The target was an SMc04008-like domain-containing protein from an unclassified Erythrobacter.

Target sequence: MTDHNDPLDTLDDQYAAAAFRRLVRHLRHRHDAQNIELMGLAGFCRNCLADWIRDAGYEGDKAQARELIHGMPMEEWKATRQLPATEEQIAAMEKSLTRNKPDLR

Starting minibinder: SLMTLRELKMMARIFLKTKDKEIKDIIAQIFLNYVSSERGLKNAQELYNSASEKDKKLIRKFRKEAYHFLQ

This is the structural model for those sequences.
Amino acid sequence: MTDHNDPLDTLDDQYAAAAFRRLVRHLRHRHDAQNIELMGLAGFCRNCLADWIRDAGYEGDKAQARELIHGMPMEEWKATRQLPATEEQIAAMEKSLTRNKPDLR
Amino acid sequence: SLMTLRELKMMARIFLKTKDKEIKDIIAQIFLNYVSSERGLKNAQELYNSASEKDKKLIRKFRKEAYHFLQ
Repeated sequence: MTDHNDPLDTLDDQYAAAAFRRLVRHLRHRHDAQNIELMGLAGFCRNCLADWIRDAGYEGDKAQARELIHGMPMEEWKATRQLPATEEQIAAMEKSLTRNKPDLR
Repeated sequence: SLMTLRELKMMARIFLKTKDKEIKDIIAQIFLNYVSSERGLKNAQELYNSASEKDKKLIRKFRKEAYHFLQ
């Protein structure tokens, strides 16, 4: 991380929090976008958001954080929303992850 | 240090055999973290490409199921 002023750092926490909640709810609605597809596109997915709230200090365990983000227990999400990953999706994710910052690997 | 074929096969066999979801998660995360760098991904591809047909089948099954598990 550089020491430069980033305008994002001055965004009021209330606005950031509201936008984050909207993002999470949107991703729940768009359950057709598989976590593996998000990984391939942008190097992160709903599971990453669960990790990030824990990194920020959320006291729930991994399963609780994933449930918070997905809006249901992960077992239910896997049974009702998740599709088997294709070979192409897996390869795209692997390539995409090599482009993430080292501290996120 | 770089992962060896023996180590990759061992991870694959343990992952596919165990019923313990915590052990599955640990092994899958180790593999994902390893291939998340250019060096690690290249090494894993080279190990796969040089592997016997039997070992290629094992590795393909492990990789697909591990990523499905983590998704």

Every structure and every effect on binding described here was predicted by computation, and none was measured.

The first step, R39->K in the binder's third helix, left predicted binding about the same. Neither arginine nor lysine made a lasting contact with the target, and the charge was conserved. The starting design remained the parent, meaning the best design so far and the basis for the next step.

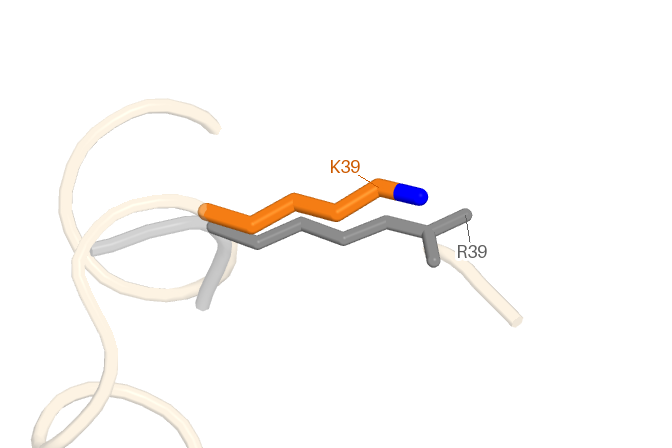
R39->K, with no target residue near enough to draw; close-ups show the old side chain in gray, the new one in orange and target residues in blue. In every panel, a dashed line is a polar contact in that particular model; the description keeps to bonds found in a majority of the models.

D25->G + V35->Q + S36->T + Q71->Y underperformed the parent in silico. In helix 2, glycine gave up the salt bridge from D25 to target K62, Q35 stayed at the fringe of the interface, and T36 settled against target L97. At the binder's C-terminus, Q71 had rested on target I36 and hydrogen-bonded to its backbone. Tyrosine instead lay against target M39, C45 and M93, with a backbone hydrogen bond to N35. Losing either the salt bridge or the I36 contact could have hurt, but this step did not separate them.

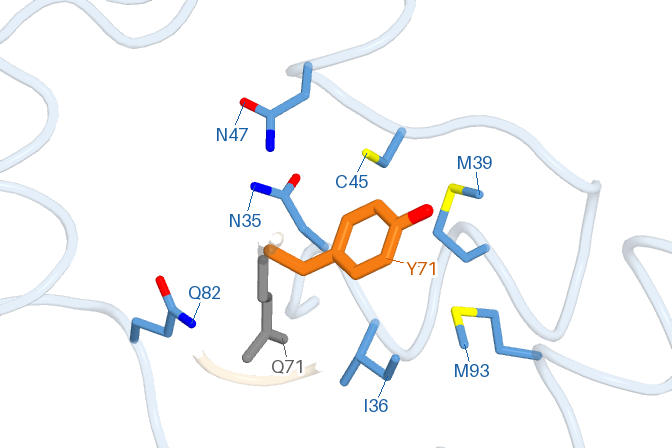
Q71->Y among target N35, I36, M39, C45 and M93.

With S1->N, the design performed much like the parent in silico. The binder's N-terminal residue had no persistent target contact in either form, and the replacement was not kept.

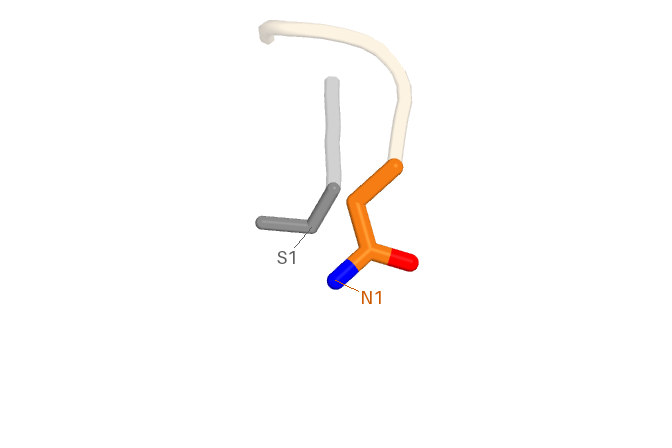
S1->N, with no target residue close enough to show.

L41->H was predicted to impair binding. Leucine in helix 3 lay against target E94 and T98, and so did histidine. Elsewhere, binder R63 gained packing against target E94, while binder D25 lost its salt bridge to target K62. A polar ring may suit the aliphatic part of E94 and the methyl group of T98 less well than leucine does.

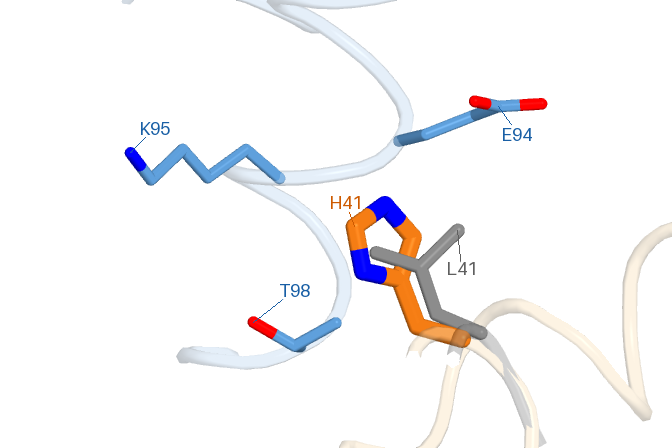
L41->H beside target E94, K95 and T98.

The variant E38->N + L41->Y + R63->N + H68->L was expected to be a much weaker binder. It could not be placed reliably on the target, so its new contacts were unknown. In the parent, E38 and L41 both touched target T98, H68 grazed target Q82, and R63 in helix 4 formed salt bridges with target E87 and E94 while lying against I90. A short, neutral asparagine cannot make those bridges, which made R63->N a reasonable suspect, though not an isolated cause.

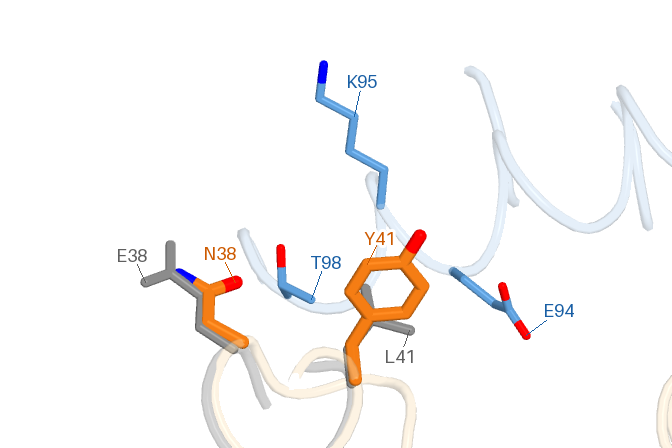
L41->Y + E38->N near target E94, K95 and T98, with the variant overlaid on the parent's pose.

K21->R made no appreciable difference to predicted binding. This helix 2 position held no stable contact with the target as either basic residue, and the parent stayed as it was.

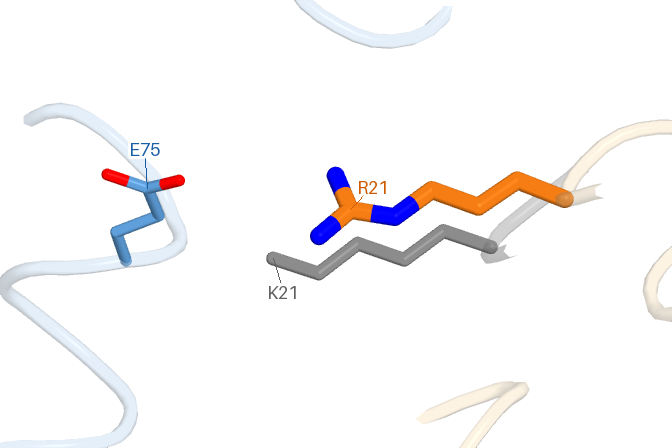
K21->R with target E75.

R63->E + K64->M + H68->T + F69->W, all in helix 4, underperformed in silico. The charge reversal removed the arginine's salt bridges and put a carboxylate near target E94, a likely source of repulsion. There were new contacts too: M64 lay against target T86, E87 and I90, T68 made hydrogen bonds involving the backbone with target Q82 and A85, and binder R60 picked up a salt bridge to target E87. W69 retained the backbone hydrogen bond to target K78. These contacts may have offset some of the cost.

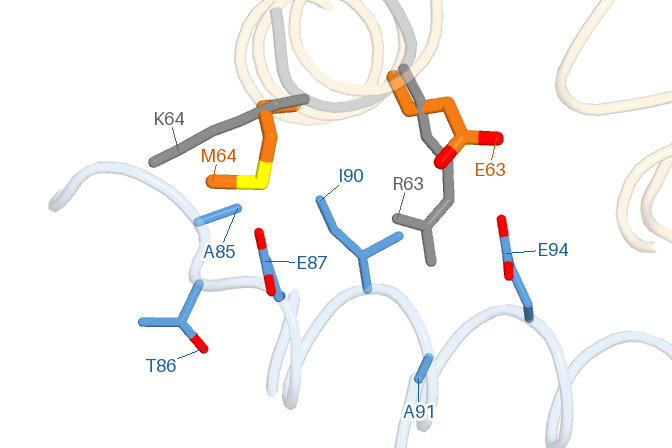
R63->E + K64->M facing target T86, E87, I90 and E94.

Q71->V was predicted to improve binding. Where glutamine had engaged only target I36, valine nestled against N35, I36 and M93 and made backbone hydrogen bonds with N35 and N47. A compact hydrophobic side chain probably fitted this partly nonpolar site while letting the main chain reach the target's asparagines. This variant became the parent.

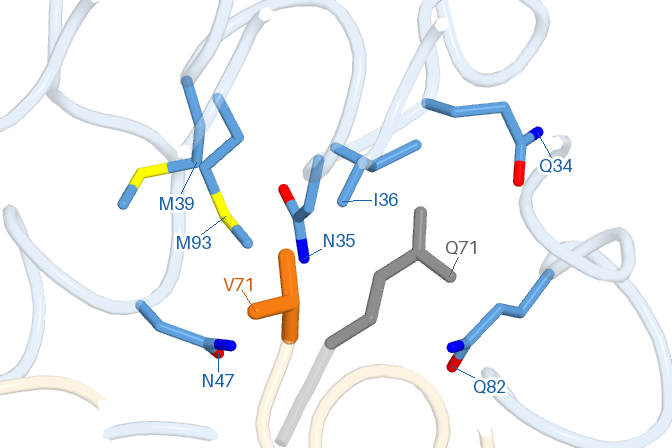
Q71->V surrounded by target N35, I36, M39, N47 and M93.

D25->E + E38->M + N49->D + K57->E outperformed that parent in silico. Glutamate, a methylene longer than aspartate, kept the salt bridge to target K62, leaned against that lysine and also reached target R66. M38 touched target T98 as E38 had, and binder positions 49 and 57 had no lasting target contact before or after. The extra reach at position 25 was the most visible explanation, although no replacement was tested alone. All four were carried forward.

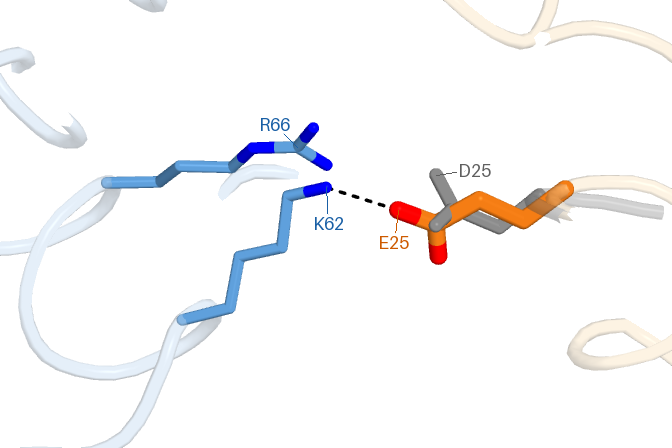
D25->E opposite target K62 and R66.

E25->R was expected to give a weaker binder. The salt bridges to target K62 and R66 disappeared, and the arginine brought its positive charge close to K62. Because it was made alone, this replacement supported the idea that the target's basic patch prefers an acidic partner.

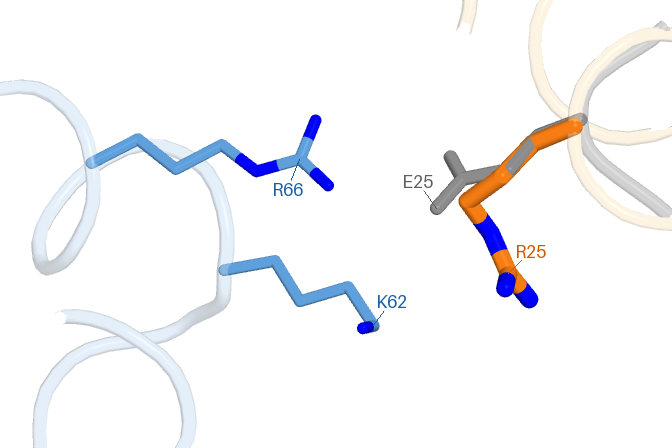
E25->R opposite target K62 and R66.

F69->Y underperformed in silico. Both residues made the same backbone hydrogen bond with target K78, so the contacts did not explain why the added hydroxyl was unfavorable.

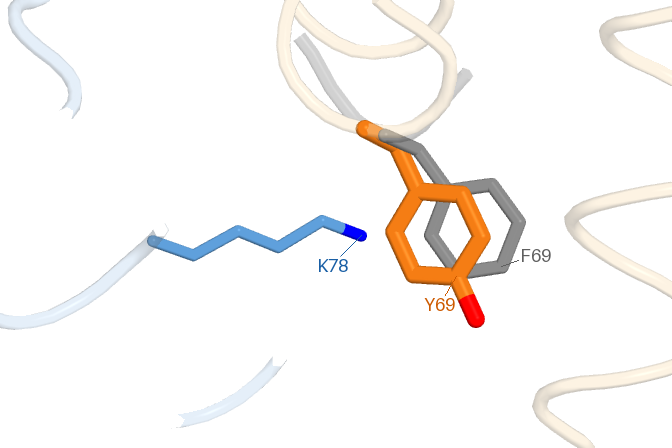
F69->Y next to target K78.

S36->Y + S37->M + L41->I + Y67->W was predicted to impair binding severely. W67 preserved the tyrosine's contacts with target I90, M93 and E94, including the hydrogen bond to E94, and extended to L97. Y36 also pressed against target L97, while binder L32 lost its hold there. I41 only skimmed target T98, M37 lost the serine's faint contact with it, and binder E25 no longer bridged to target R66. The larger aromatics may have crowded out L32, and the branched isoleucine may have fitted poorly, but their effects could not be told apart.

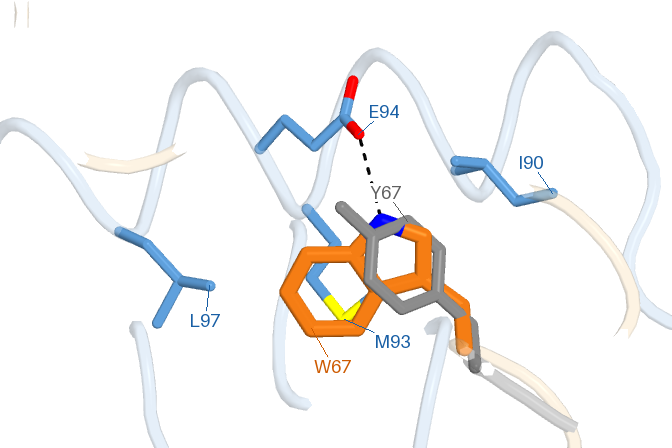
Y67->W against target I90, M93, E94 and L97.

E25->K + R63->K + L70->F + V71->I underperformed by a wide margin in silico. K25 lost contact with the target's basic patch, and K63 kept the salt bridge to target E94 but reached neither E87 nor I90. The C-terminal end changed less: F70 kept the backbone hydrogen bond to target N47 and added one to R66, and I71 reproduced the valine's contacts. This suggested that the lysines were the more likely problem.

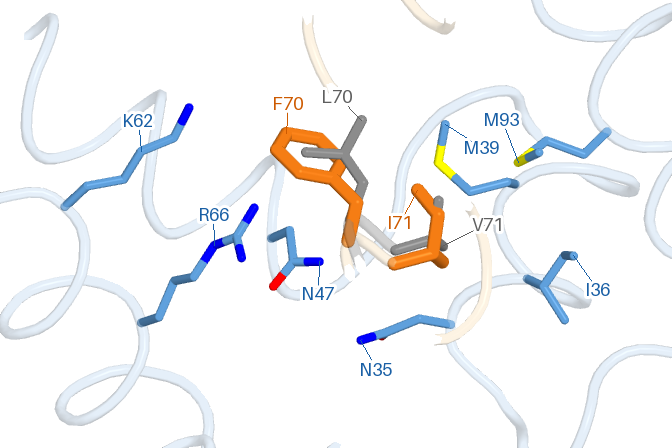
V71->I + L70->F with target N35, I36, N47, R66 and M93.

H68->T alone was expected to make a much weaker binder. Although H68 had only grazed target Q82 in the starting design, in this parent it lay against Q82 and hydrogen-bonded to it through both side chain and backbone. Threonine kept just the backbone bond. The imidazole apparently supplied reach and contact surface that a short hydroxyl side chain could not.

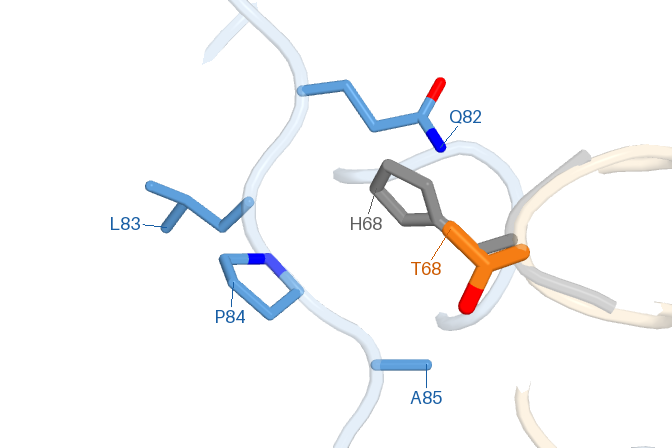
H68->T beside target Q82, L83, P84 and A85.

V71->L outperformed the parent in silico. Leucine retained the backbone hydrogen bonds to target N35 and N47 and the packing against I36 and M93, though not against N35. Nearby, new backbone hydrogen bonds joined binder H68 to target K78 and binder L70 to target R66, while binder E25 lost its salt bridge to R66. The longer side chain may have seated the end of helix 4 more favorably. L71 passed into the new parent.

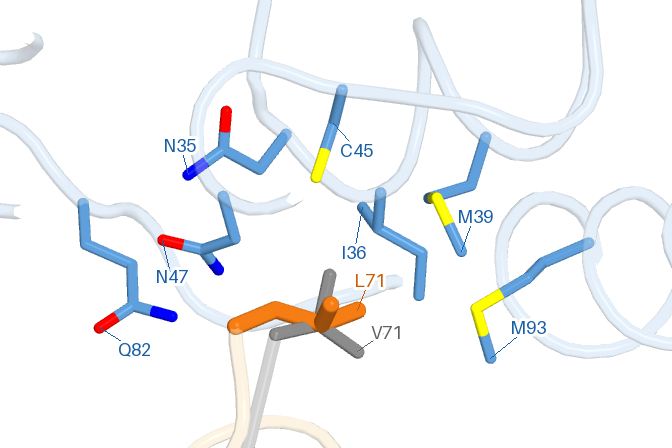
V71->L among target N35, I36, N47 and M93.

L71->Y was predicted to impair binding. As in the earlier variant with tyrosine here, the ring lay against target M39, C45 and M93 and made no contact with I36. The backbone hydrogen bond to target N35 survived, but the one to N47 was lost, as was that between binder L70 and target R66. The ring was probably too bulky to sit where the aliphatic residues had.

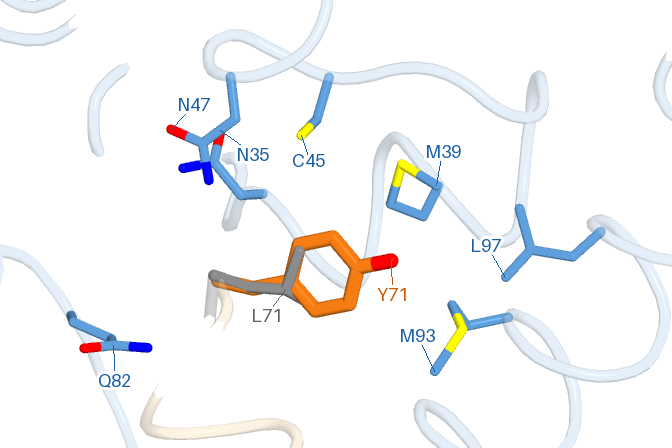
L71->Y among target N35, M39, C45, N47 and M93.

With R63->Y, the design was expected to be a far weaker binder. Tyrosine only brushed target I90 and E94, and the salt bridges to E87 and E94 were gone. The backbone hydrogen bonds from binder H68 to target K78 and from binder L70 to target R66 also vanished, although binder L71 gained contact with target M39. Arginine's charge and length therefore seemed to matter both locally and for positioning the rest of the helix.

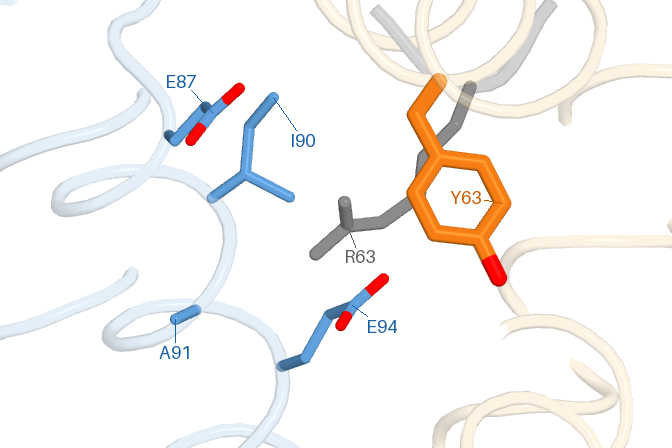
R63->Y facing target E87, I90, A91 and E94.

L41->E + R63->K + F69->Y + L70->Y greatly underperformed in silico. E41 still touched target E94 and T98, but placed an acid beside an acid. K63 again bridged only to target E94. Y69 kept its backbone hydrogen bond to target K78, while Y70 kept the one to R66 and lost the one to N47. F69->Y had already been unfavorable alone, so several penalties may have added up.

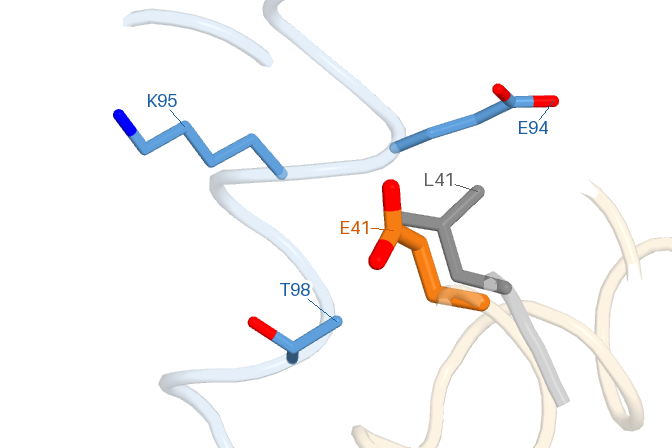
L41->E beside target E94, K95 and T98.

The best design overall was the parent produced by V71->L. Relative to the start it carried D25->E + E38->M + N49->D + K57->E + Q71->L, and it was expected to be a much stronger binder, with a confidently modelled interface.

Final sequence: SLMTLRELKMMARIFLKTKDKEIKEIIAQIFLNYVSSMRGLKNAQELYDSASEKDKELIRKFRKEAYHFLL

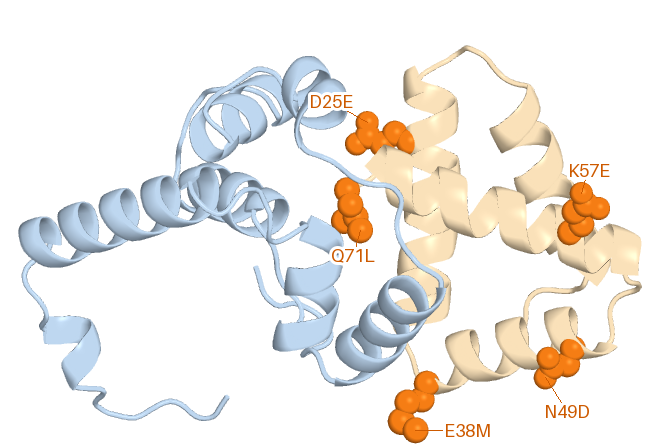
The whole final complex, with the target in pale blue, the binder in pale orange and side chains that differ from the start as orange spheres.

The predictions favored a binder anchored by helix 4 and its C-terminus. Position 63 did best as arginine, spanning target E87 and E94 across I90, and position 68 as histidine against target Q82. Position 71 called for an aliphatic residue against target I36 and M93, with leucine ahead of valine and valine ahead of glutamine. Backbone hydrogen bonds tied binder residues 68 to 71 to target N35, N47, R66, K78 and Q82, and phenylalanine was preferred to tyrosine at 69 for reasons the contacts left open.

Outside that stretch, the predictions favored an acid at binder position 25 facing target K62, and leucine at 41 against target E94 and T98. Binder L32, M38, K64 and Y67 completed the contact along the target helix from I90 to T98, though none was tested alone. The choices to avoid were a positive charge at 25, an acidic, neutral or shorter residue at 63, a polar residue at 41, threonine at 68 and tyrosine at 69 or 71. Conservative replacements away from the interface, at binder positions 1, 21 and 39, brought no predicted gain.